User: What surface of the probable GTP-binding protein EngB does this 63-residue minibinder cover?

Target: MTTQKIVPTKSTDGSKLFRHQAKFVAGAMNINQILNFSLPEIAFVGKSNVGKSSLINTICNNKNLAKVSNTPGRTRQINFFNLADKLIIVDLPGYGFANVPISVKEQWGVLISYYLRNSYNLRLVNLLIDSRRGIKENDKKVADLLLANKREFQIIFTKSDKVTDHKNLHDEAQNFLATLNYSCNVMYVSNRSKEGARELKASLAKCIKPQK

Starting binder: MDVFDRMSPDFRAAAMEVYLRDLREVKENGGSEEDVQRVKDKHPSELEKIAKQLPLLLSIFGQ

Predicted starting complex, target first:
């Protein structure tokens, strides 16, 4: 017997897509700067310090993407990255900053709401939650906002290597989703341990396919 | 309109720019007067819908 051949799956294979290095395209601080792409889009949102930039760098195979997202003047904007001319990665500004003037909160709100309403090719939003914190009220309100704008989302527990038992997080997420009459993927990821990276990439790669 | 007055100067300018760009695009693509009117009607409606979400949006930070 020579080698055993495994028939490749017919679904999108995320491993090939995420070998490419994603490249920064543009930032949008105001609604007039939001770009319209013909490519599918997937977005990331989460509380500040949830590990969003680190996760995006890992997924996009580009250590410089965190530097772009954390550049002064870019922490409160939407950042657009192109992965292999097949997928747009959208880095939404984080929430939950302390001591933020109301005008900044209003600017954030208008920018995010406009994006969620008007981005025709947005396929999936990744709601990032720190595993040690769990789901908090501001995360629940973001989920309400996503559903109010008819956006599909999934829950990503970040820094999952910092907790020993996912059962409490899983139960918390399922109880929360039940209050919304909604179901979605719940994943546990860690840049340190590489937990969940392959599963996450596979879920994002499915968004390349036409929705019809 | 009330929604437009509540926006910061920067967002009002950005919203006006989007509106004028949408109008220009419709006219350049051979749009009818009805198509132009749809852009004129859509723009205030979008701002009003965003404004209705502002209490939720502001509360995300107030957690």
């Amino acid at each position: 017997m020579t080698t055993q051949k495994i028939v490749p799956t017919k679904s999108t294979d995320g491993s090939k897509l995420f070998r490419h290095q994603a490249k920064f395209v543009a930032g949008a601080m105001n609604i007039n700067q939001i770009l319209n792409f013909s490519l599918p889009e997937i977005a990331f949102v989460g509380k500040s310090n949830v590990g969003k930039s680190s996760l995006i760098n890992t997924i996009c195979n580009n250590k410089n993407l965190a530097k772009v997202s954390n550049t002064p003047g870019r922490t409160r904007q939407i950042n657009f990255f192109n992965l292999a001319d097949k997928l747009i990665i959208v880095d939404l500004p984080g929430y939950g900053f302390a001591n933020v003037p109301i005008s900044v909160k209003e600017q954030w709100g208008v920018l995010i709401s406009y994006y969620l309403r008007n981005s025709y090719n947005l396929r999936l939003v990744n709601l990032l939650i720190d595993s040690r914190r769990g789901i908090k009220e501001n995360d629940k309100k973001v989920a309400d906002l996503l559903l109010a704008n008819k956006r599909e989302f999934q829950i990503i527990f970040t820094k999952s290597d910092k907790v020993t038992d996912h059962k409490n997080l899983h139960d918390e997420a399922q109880n929360f989703l039940a209050t919304l009459n909604y179901s979605c993927n719940v994943m546990y990821v860690s840049n340190r341990s590489k937990e969940g990276a392959r599963e996450l990439k596979a879920s994002l790669a499915k968004c390349i396919k036409p929705q019809k | 309109m009330d929604v437009f007055d509540r926006m910061s100067p920067d967002f009002r300018a950005a919203a006006m720019e989007v509106y004028l760009r949408d109008l220009r695009e419709v006219k350049e693509n051979g749009g009818s007067e009805e198509d132009v009117q749809r852009v004129k009607d859509k723009h205030p409606s979008e701002l009003e819908k965003i404004a209705k979400q502002l209490p939720l949006l502001l509360s995300i930070f107030g957690q």

Expert: It lies across several target helices and a loop containing Tyr95. The target offers hydrophobic side chains there, including Trp108, Val110 and Leu145, among charged ones such as Glu106, Arg117 and Lys141. The binder meets them with its first and third helices. All structures and binding effects here are computed, with nothing measured experimentally.

User: What does L54N do? Leu54, in the binder's third helix, only grazes target Glu106 and Val110.

Expert: It is predicted to be severely damaging, so the starting binder remains the incumbent, the best design so far. The variant finds no reliable binding position. Such light contacts hardly explain this, though asparagine may destabilize the helix or sit poorly beside a hydrophobic surface.

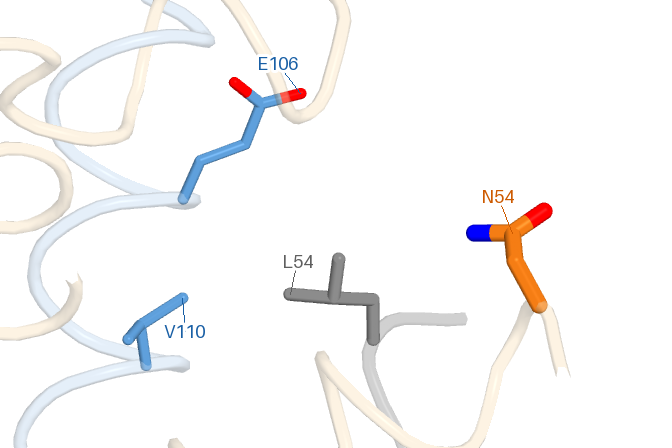
L54N near target Glu106 and Val110, with the old side chain gray, the new one orange and target residues blue. Each close-up shows one of several predicted models, with close polar atoms joined by dashes; the text counts only contacts that most of the models share.

User: Further along that helix, Ile60 rests against target Tyr95, Trp108, Lys141 and Val142. How does I60F fare?

Expert: The calculation strongly disfavors it, and the incumbent stays. No dependable complex emerges. Phenylalanine is hydrophobic too, so its bulk or flat shape probably fits this pocket badly.

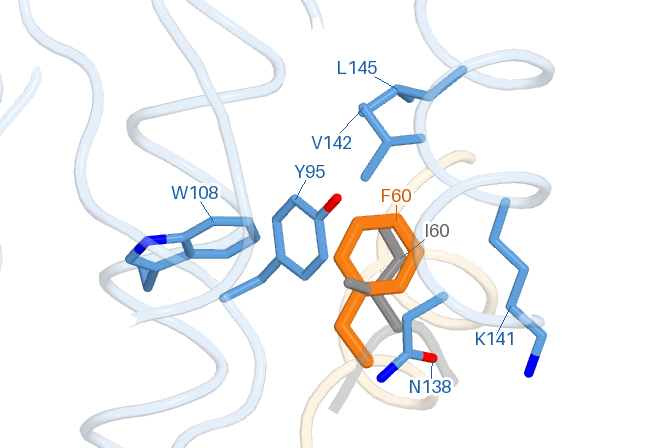
I60F among target Tyr95, Trp108, Asn138, Lys141, Val142 and Leu145.

User: And A14K? Ala14, in the first helix, touches target Asn30 and Asn32.

Expert: Predicted affinity increases, making this the incumbent. Lys14 has no lasting target contact, but the binder shifts. Its Phe4 now meets target Tyr114, while its Pro9 packs against target Asn32 and its Asp10 hydrogen-bonds to that residue. Binder Phe11 leaves target Val110, and binder Glu17 leaves Asn32. The gain probably comes from this repositioning.

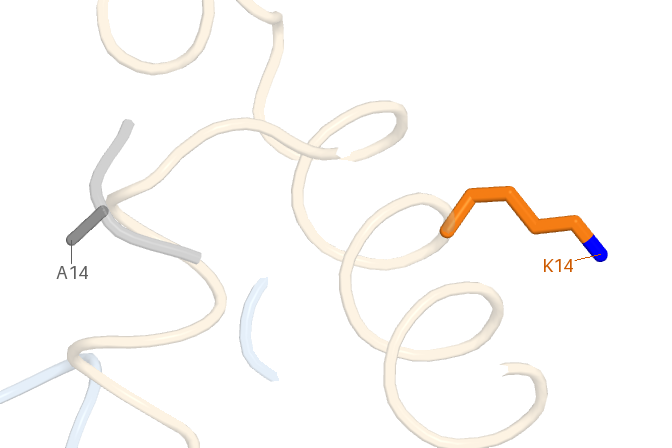
A14K, with no target residue near enough to draw.

User: What about S59R with I60V? Ser59 hydrogen-bonds to target Lys141. Ile60 now packs against target Tyr95, Lys141 and Val142, with a backbone hydrogen bond to Asn138.

Expert: The pair is predicted to be harmful and is dropped. Arg59 puts a positive charge beside target Lys141. Val60 touches target Tyr95, Asn138 and Lys141 and bonds backbone to backbone with Gly96, but misses Val142. Binder Leu58 also loses target Ile102. Repulsion or a less well filled pocket could be responsible.

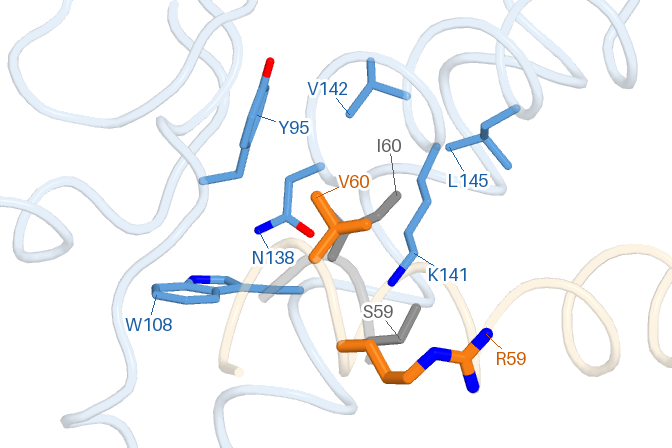
S59R and I60V with target Tyr95, Trp108, Asn138, Lys141, Val142 and Leu145.

User: Met7 sits in a binder loop without a persistent target contact. What happens with M7H?

Expert: Predicted affinity decreases sharply, leaving the incumbent in place. The binder cannot be placed with confidence, which the contacts do not explain. Methionine may support the binder's own fold.

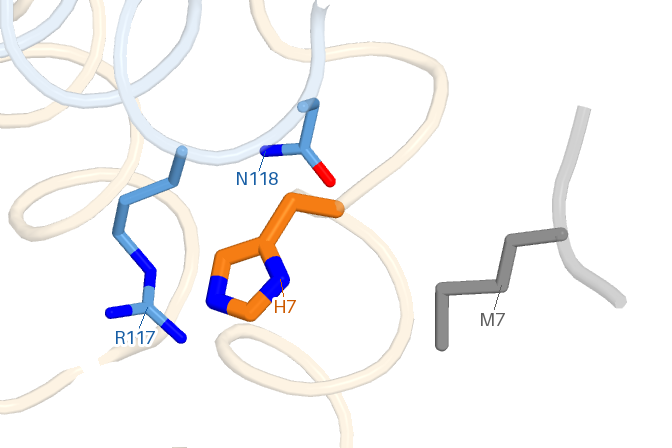
M7H with target Arg117 and Asn118.

User: How about A13Y with I60Q? Ala13, in the first helix, lies against target Ile31 and Asn32, and Ile60 occupies the pocket by target Tyr95 and Val142.

Expert: Together they are predicted to be highly damaging, and neither is kept. There is no trustworthy arrangement to inspect. Tyrosine may crowd a close contact, or polar glutamine may suit the pocket poorly, but this design cannot separate the two.

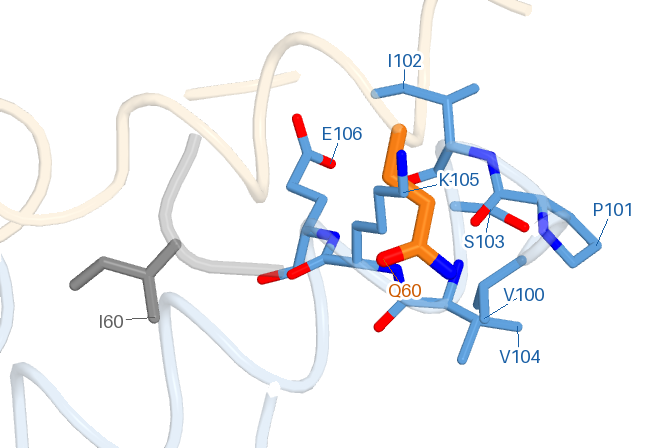
I60Q with the target stretch from Val100 to Glu106.

User: Since the shift, Phe11 in the first helix has no consistent target contact. What does F11E do?

Expert: It is favored by the calculation and joins the incumbent. Glu11 does not engage the target either, so contacts leave the gain unexplained. Glutamate may simply suit the start of a helix, where negative charge is often stabilizing.

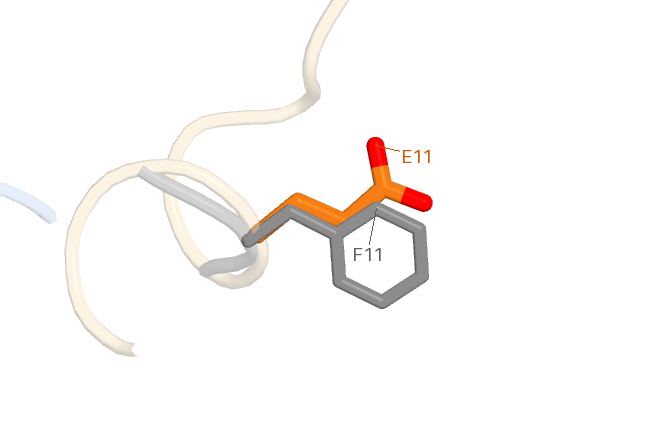
F11E, with no target residue within drawing range.

User: What of K49E with L58E, both in the third helix? Lys49 lies against target Arg117, positive beside positive, and Leu58 touches target Lys105.

Expert: This combination is predicted to be advantageous, and both changes carry forward. Glu49 still packs against target Arg117, without the repulsion. Glu58 touches target Lys105 and Glu106, despite sharing the latter's charge. Relief near Arg117 is a plausible reason, though neither change is tested alone.

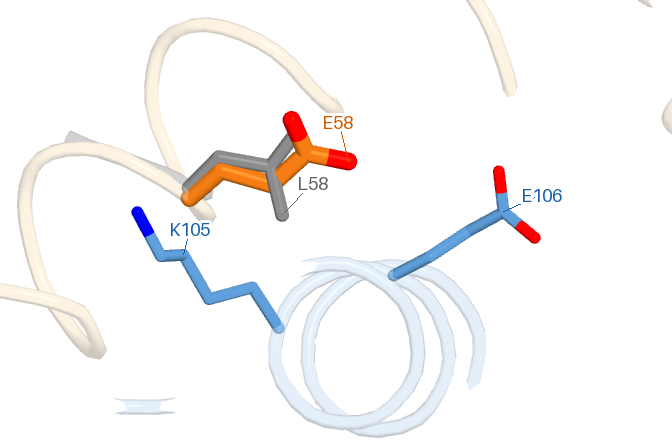
L58E beside target Lys105 and Glu106.

User: Glu46, in the same helix, forms a salt bridge with target Arg117 and a hydrogen bond with Asn118. How does E46Q compare?

Expert: It is predicted to be tolerated, with no clear gain, so Glu46 stays. Gln46 loses both interactions and only brushes target Arg117. They apparently add little, perhaps because water competes for these polar groups.

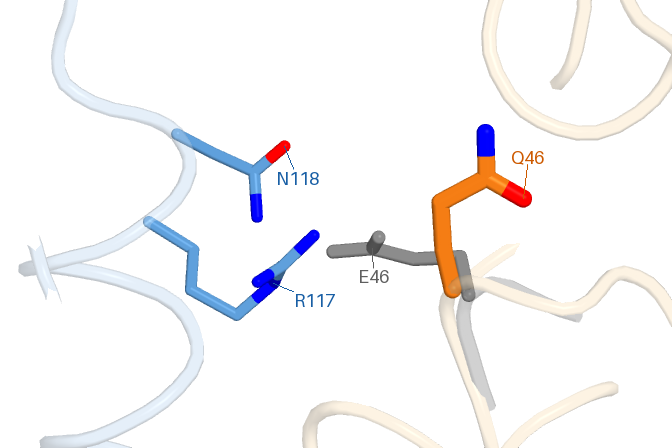
E46Q near target Arg117 and Asn118.

User: And L56N with E58I? Leu56 packs against target Lys141 and Leu145, while Glu58 touches target Lys105 and Glu106.

Expert: The calculation disfavors this design, and the incumbent holds. Asn56 loses steady contact with the target. Ile58 keeps the contacts of glutamate and adds target Ile102, while binder Glu46 gains packing and Glu49 a salt bridge with target Arg117. Losing the leucine's hydrophobic contact may outweigh these additions, although the changes are not separated.

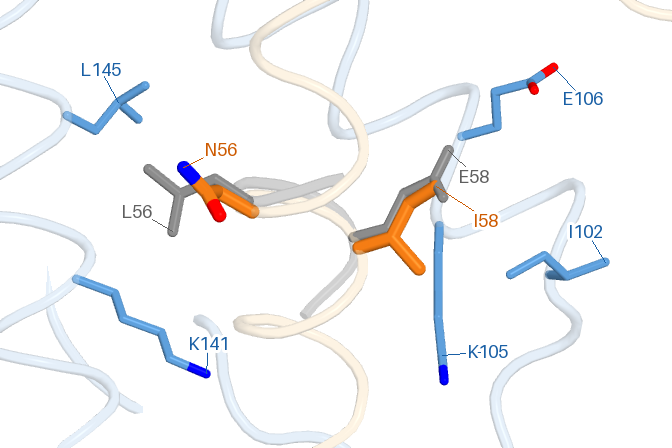
L56N and E58I with target Ile102, Lys105, Glu106, Lys141 and Leu145.

User: What does E58K do by itself, given that Glu58 sits by target Lys105 and the similarly charged Glu106?

Expert: Predicted affinity is essentially unchanged, and Glu58 is retained. Lys58 touches both target residues and forms a salt bridge with Glu106. With opposite charges as neighbors, either sign may meet a mixture of attraction and repulsion.

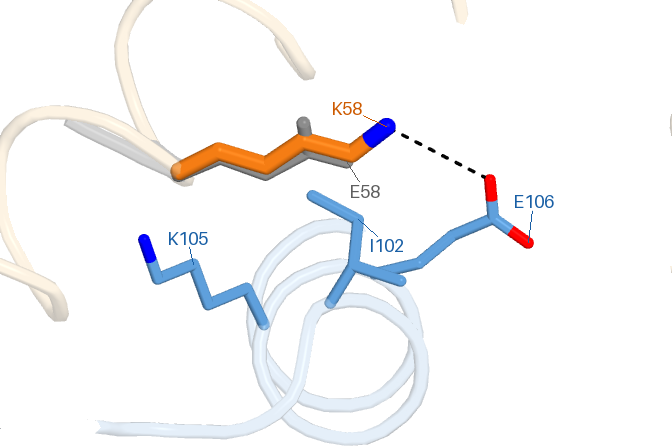
E58K with target Ile102, Lys105 and Glu106.

User: Phe61, at the end of the third helix, nestles against target Gly94, Tyr95, Trp108 and Ile112. What about F61H?

Expert: That change is predicted to be harmful and is set aside. His61 keeps target Trp108 and meets Lys105, but loses Gly94, Tyr95 and Ile112. Binder Ile60 gains packing with target Asn138. The smaller, more polar ring probably fills this hydrophobic recess less well.

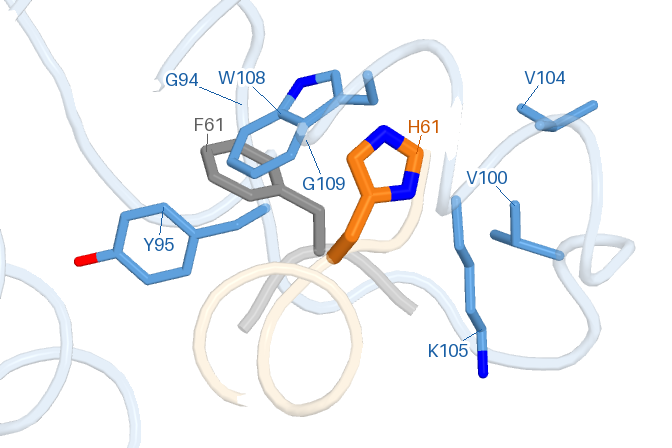
F61H with target Gly94, Tyr95, Val100, Val104, Lys105, Trp108 and Gly109.

User: How do L56F and Q63L fare together? Leu56 contacts target Lys141 and Leu145, and Gln63, at the binder's tail, contacts target Asn138.

Expert: Predicted affinity decreases steeply, so the incumbent stands. Phe56 keeps the same partners, while Leu63 leaves target Asn138 and just skims Phe97 and Ala98. Binder Ile50 gains a backbone hydrogen bond to target Ser113, and binder Glu58 loses its packing on target Glu106. These modest differences do not explain so large a loss, and either change could be responsible.

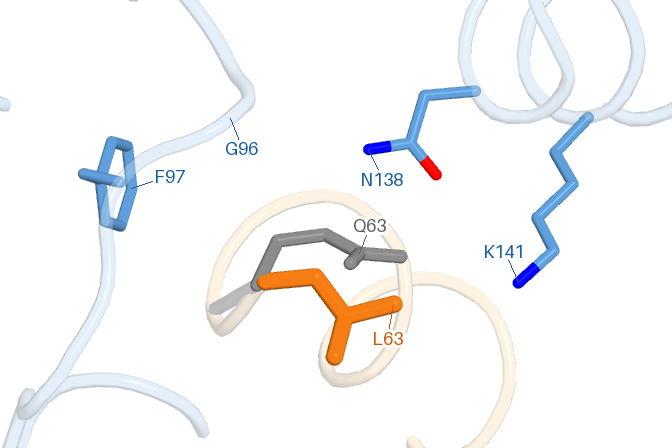
Q63L with target Gly96, Phe97, Asn138 and Lys141.

User: Glu49 rests against target Arg117. What happens with E49H?

Expert: It is predicted to be harmless but no better, so Glu49 remains. His49 also rests against target Arg117, and binder Glu46 gains packing there. Histidine is mostly neutral, which suggests that this position does not require a negative charge.

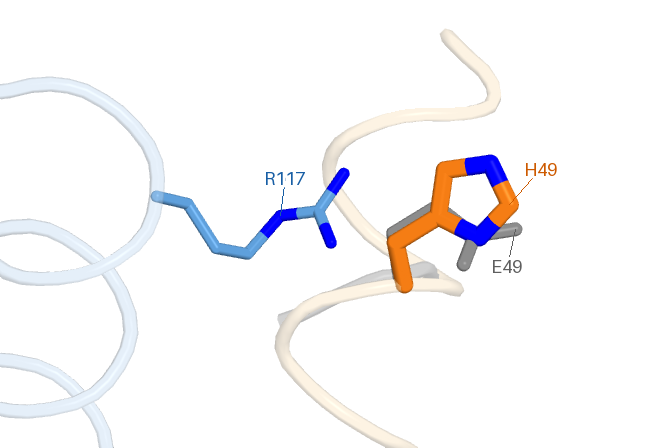
E49H beside target Arg117.

User: And Q63M, replacing the tail residue that touches target Asn138?

Expert: The calculation has no real preference, and Gln63 stays. Met63 gives up that contact and forms a backbone-to-backbone hydrogen bond with target Phe97. A flexible chain end can probably trade one modest interaction for another.

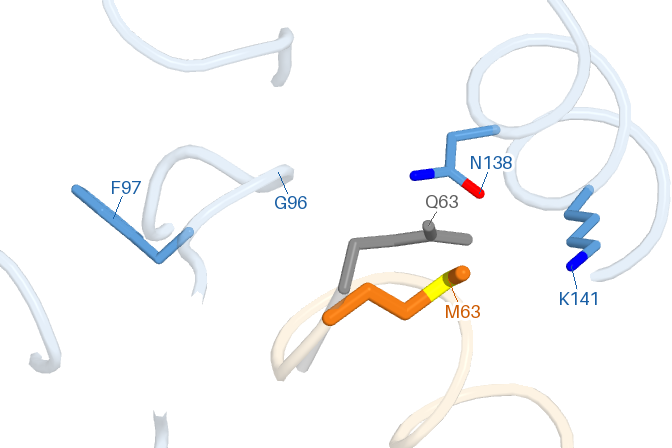
Q63M with target Gly96, Phe97, Asn138 and Lys141.

User: Arg24, in the first helix, makes a salt bridge with target Glu106. What does R24W do?

Expert: It is disfavored by the calculation and is not adopted. Trp24 makes no sustained target contact, so the likely cost is a charge pair lost with nothing to replace it.

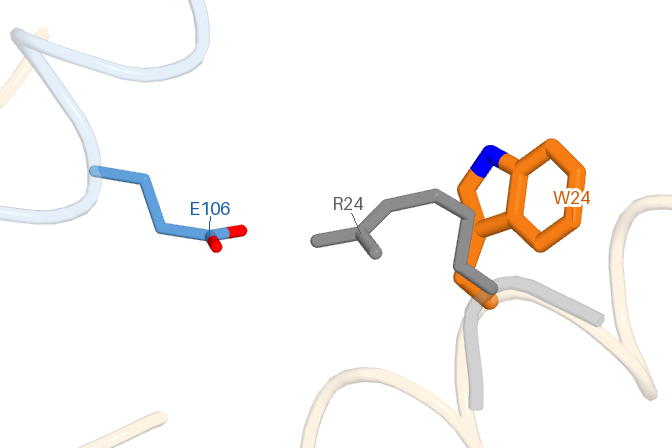
R24W near target Glu106.

User: Which design is best overall?

Expert: The incumbent carrying F11E, A14K, K49E and L58E. It is predicted to bind far better than the starting binder, with a confidently modelled interface.

Final binder: MDVFDRMSPDERAKAMEVYLRDLREVKENGGSEEDVQRVKDKHPSELEEIAKQLPLLESIFGQ

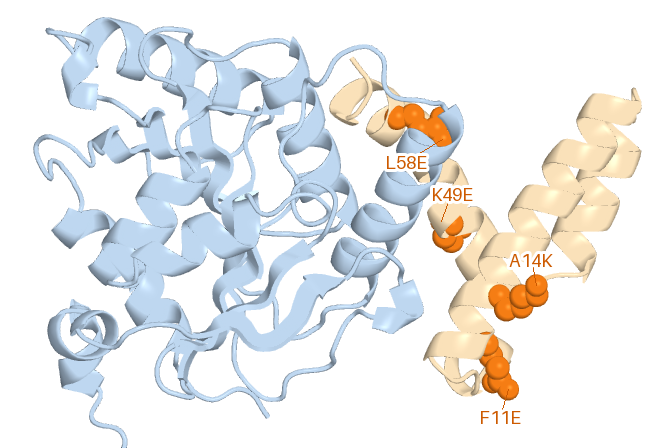
The whole final complex, with the target pale blue, the binder pale orange and side chains that differ from the start shown as orange spheres.

User: What does this target want from a binder?

Expert: The predictions favor a third helix with well-fitted hydrophobic side chains. That means isoleucine at binder position 60, by target Tyr95 and Val142, phenylalanine at 61, against target Trp108 and Ile112, and leucine at 54, over target Gly109 and Val110. Leucine also seems preferable at 56, though the evidence comes from paired changes. Binder Leu57 and the hydrogen bonds from Gln53 to target Ser113 and Asn149 contribute contacts but are untested.

Around this core, the calculation favors binder Arg24 opposite target Glu106, and apparently an acidic or neutral residue at binder position 49, facing target Arg117. Binder positions 46, 58 and 63 allow some variety. Away from direct contact, it prefers Met7, Glu11 and Lys14 in the binder, for reasons that are probably indirect.

The predictions argue against polar replacements in the hydrophobic core, extra bulk at binder position 60 and, more tentatively, positive charges facing target Arg117 or Lys141.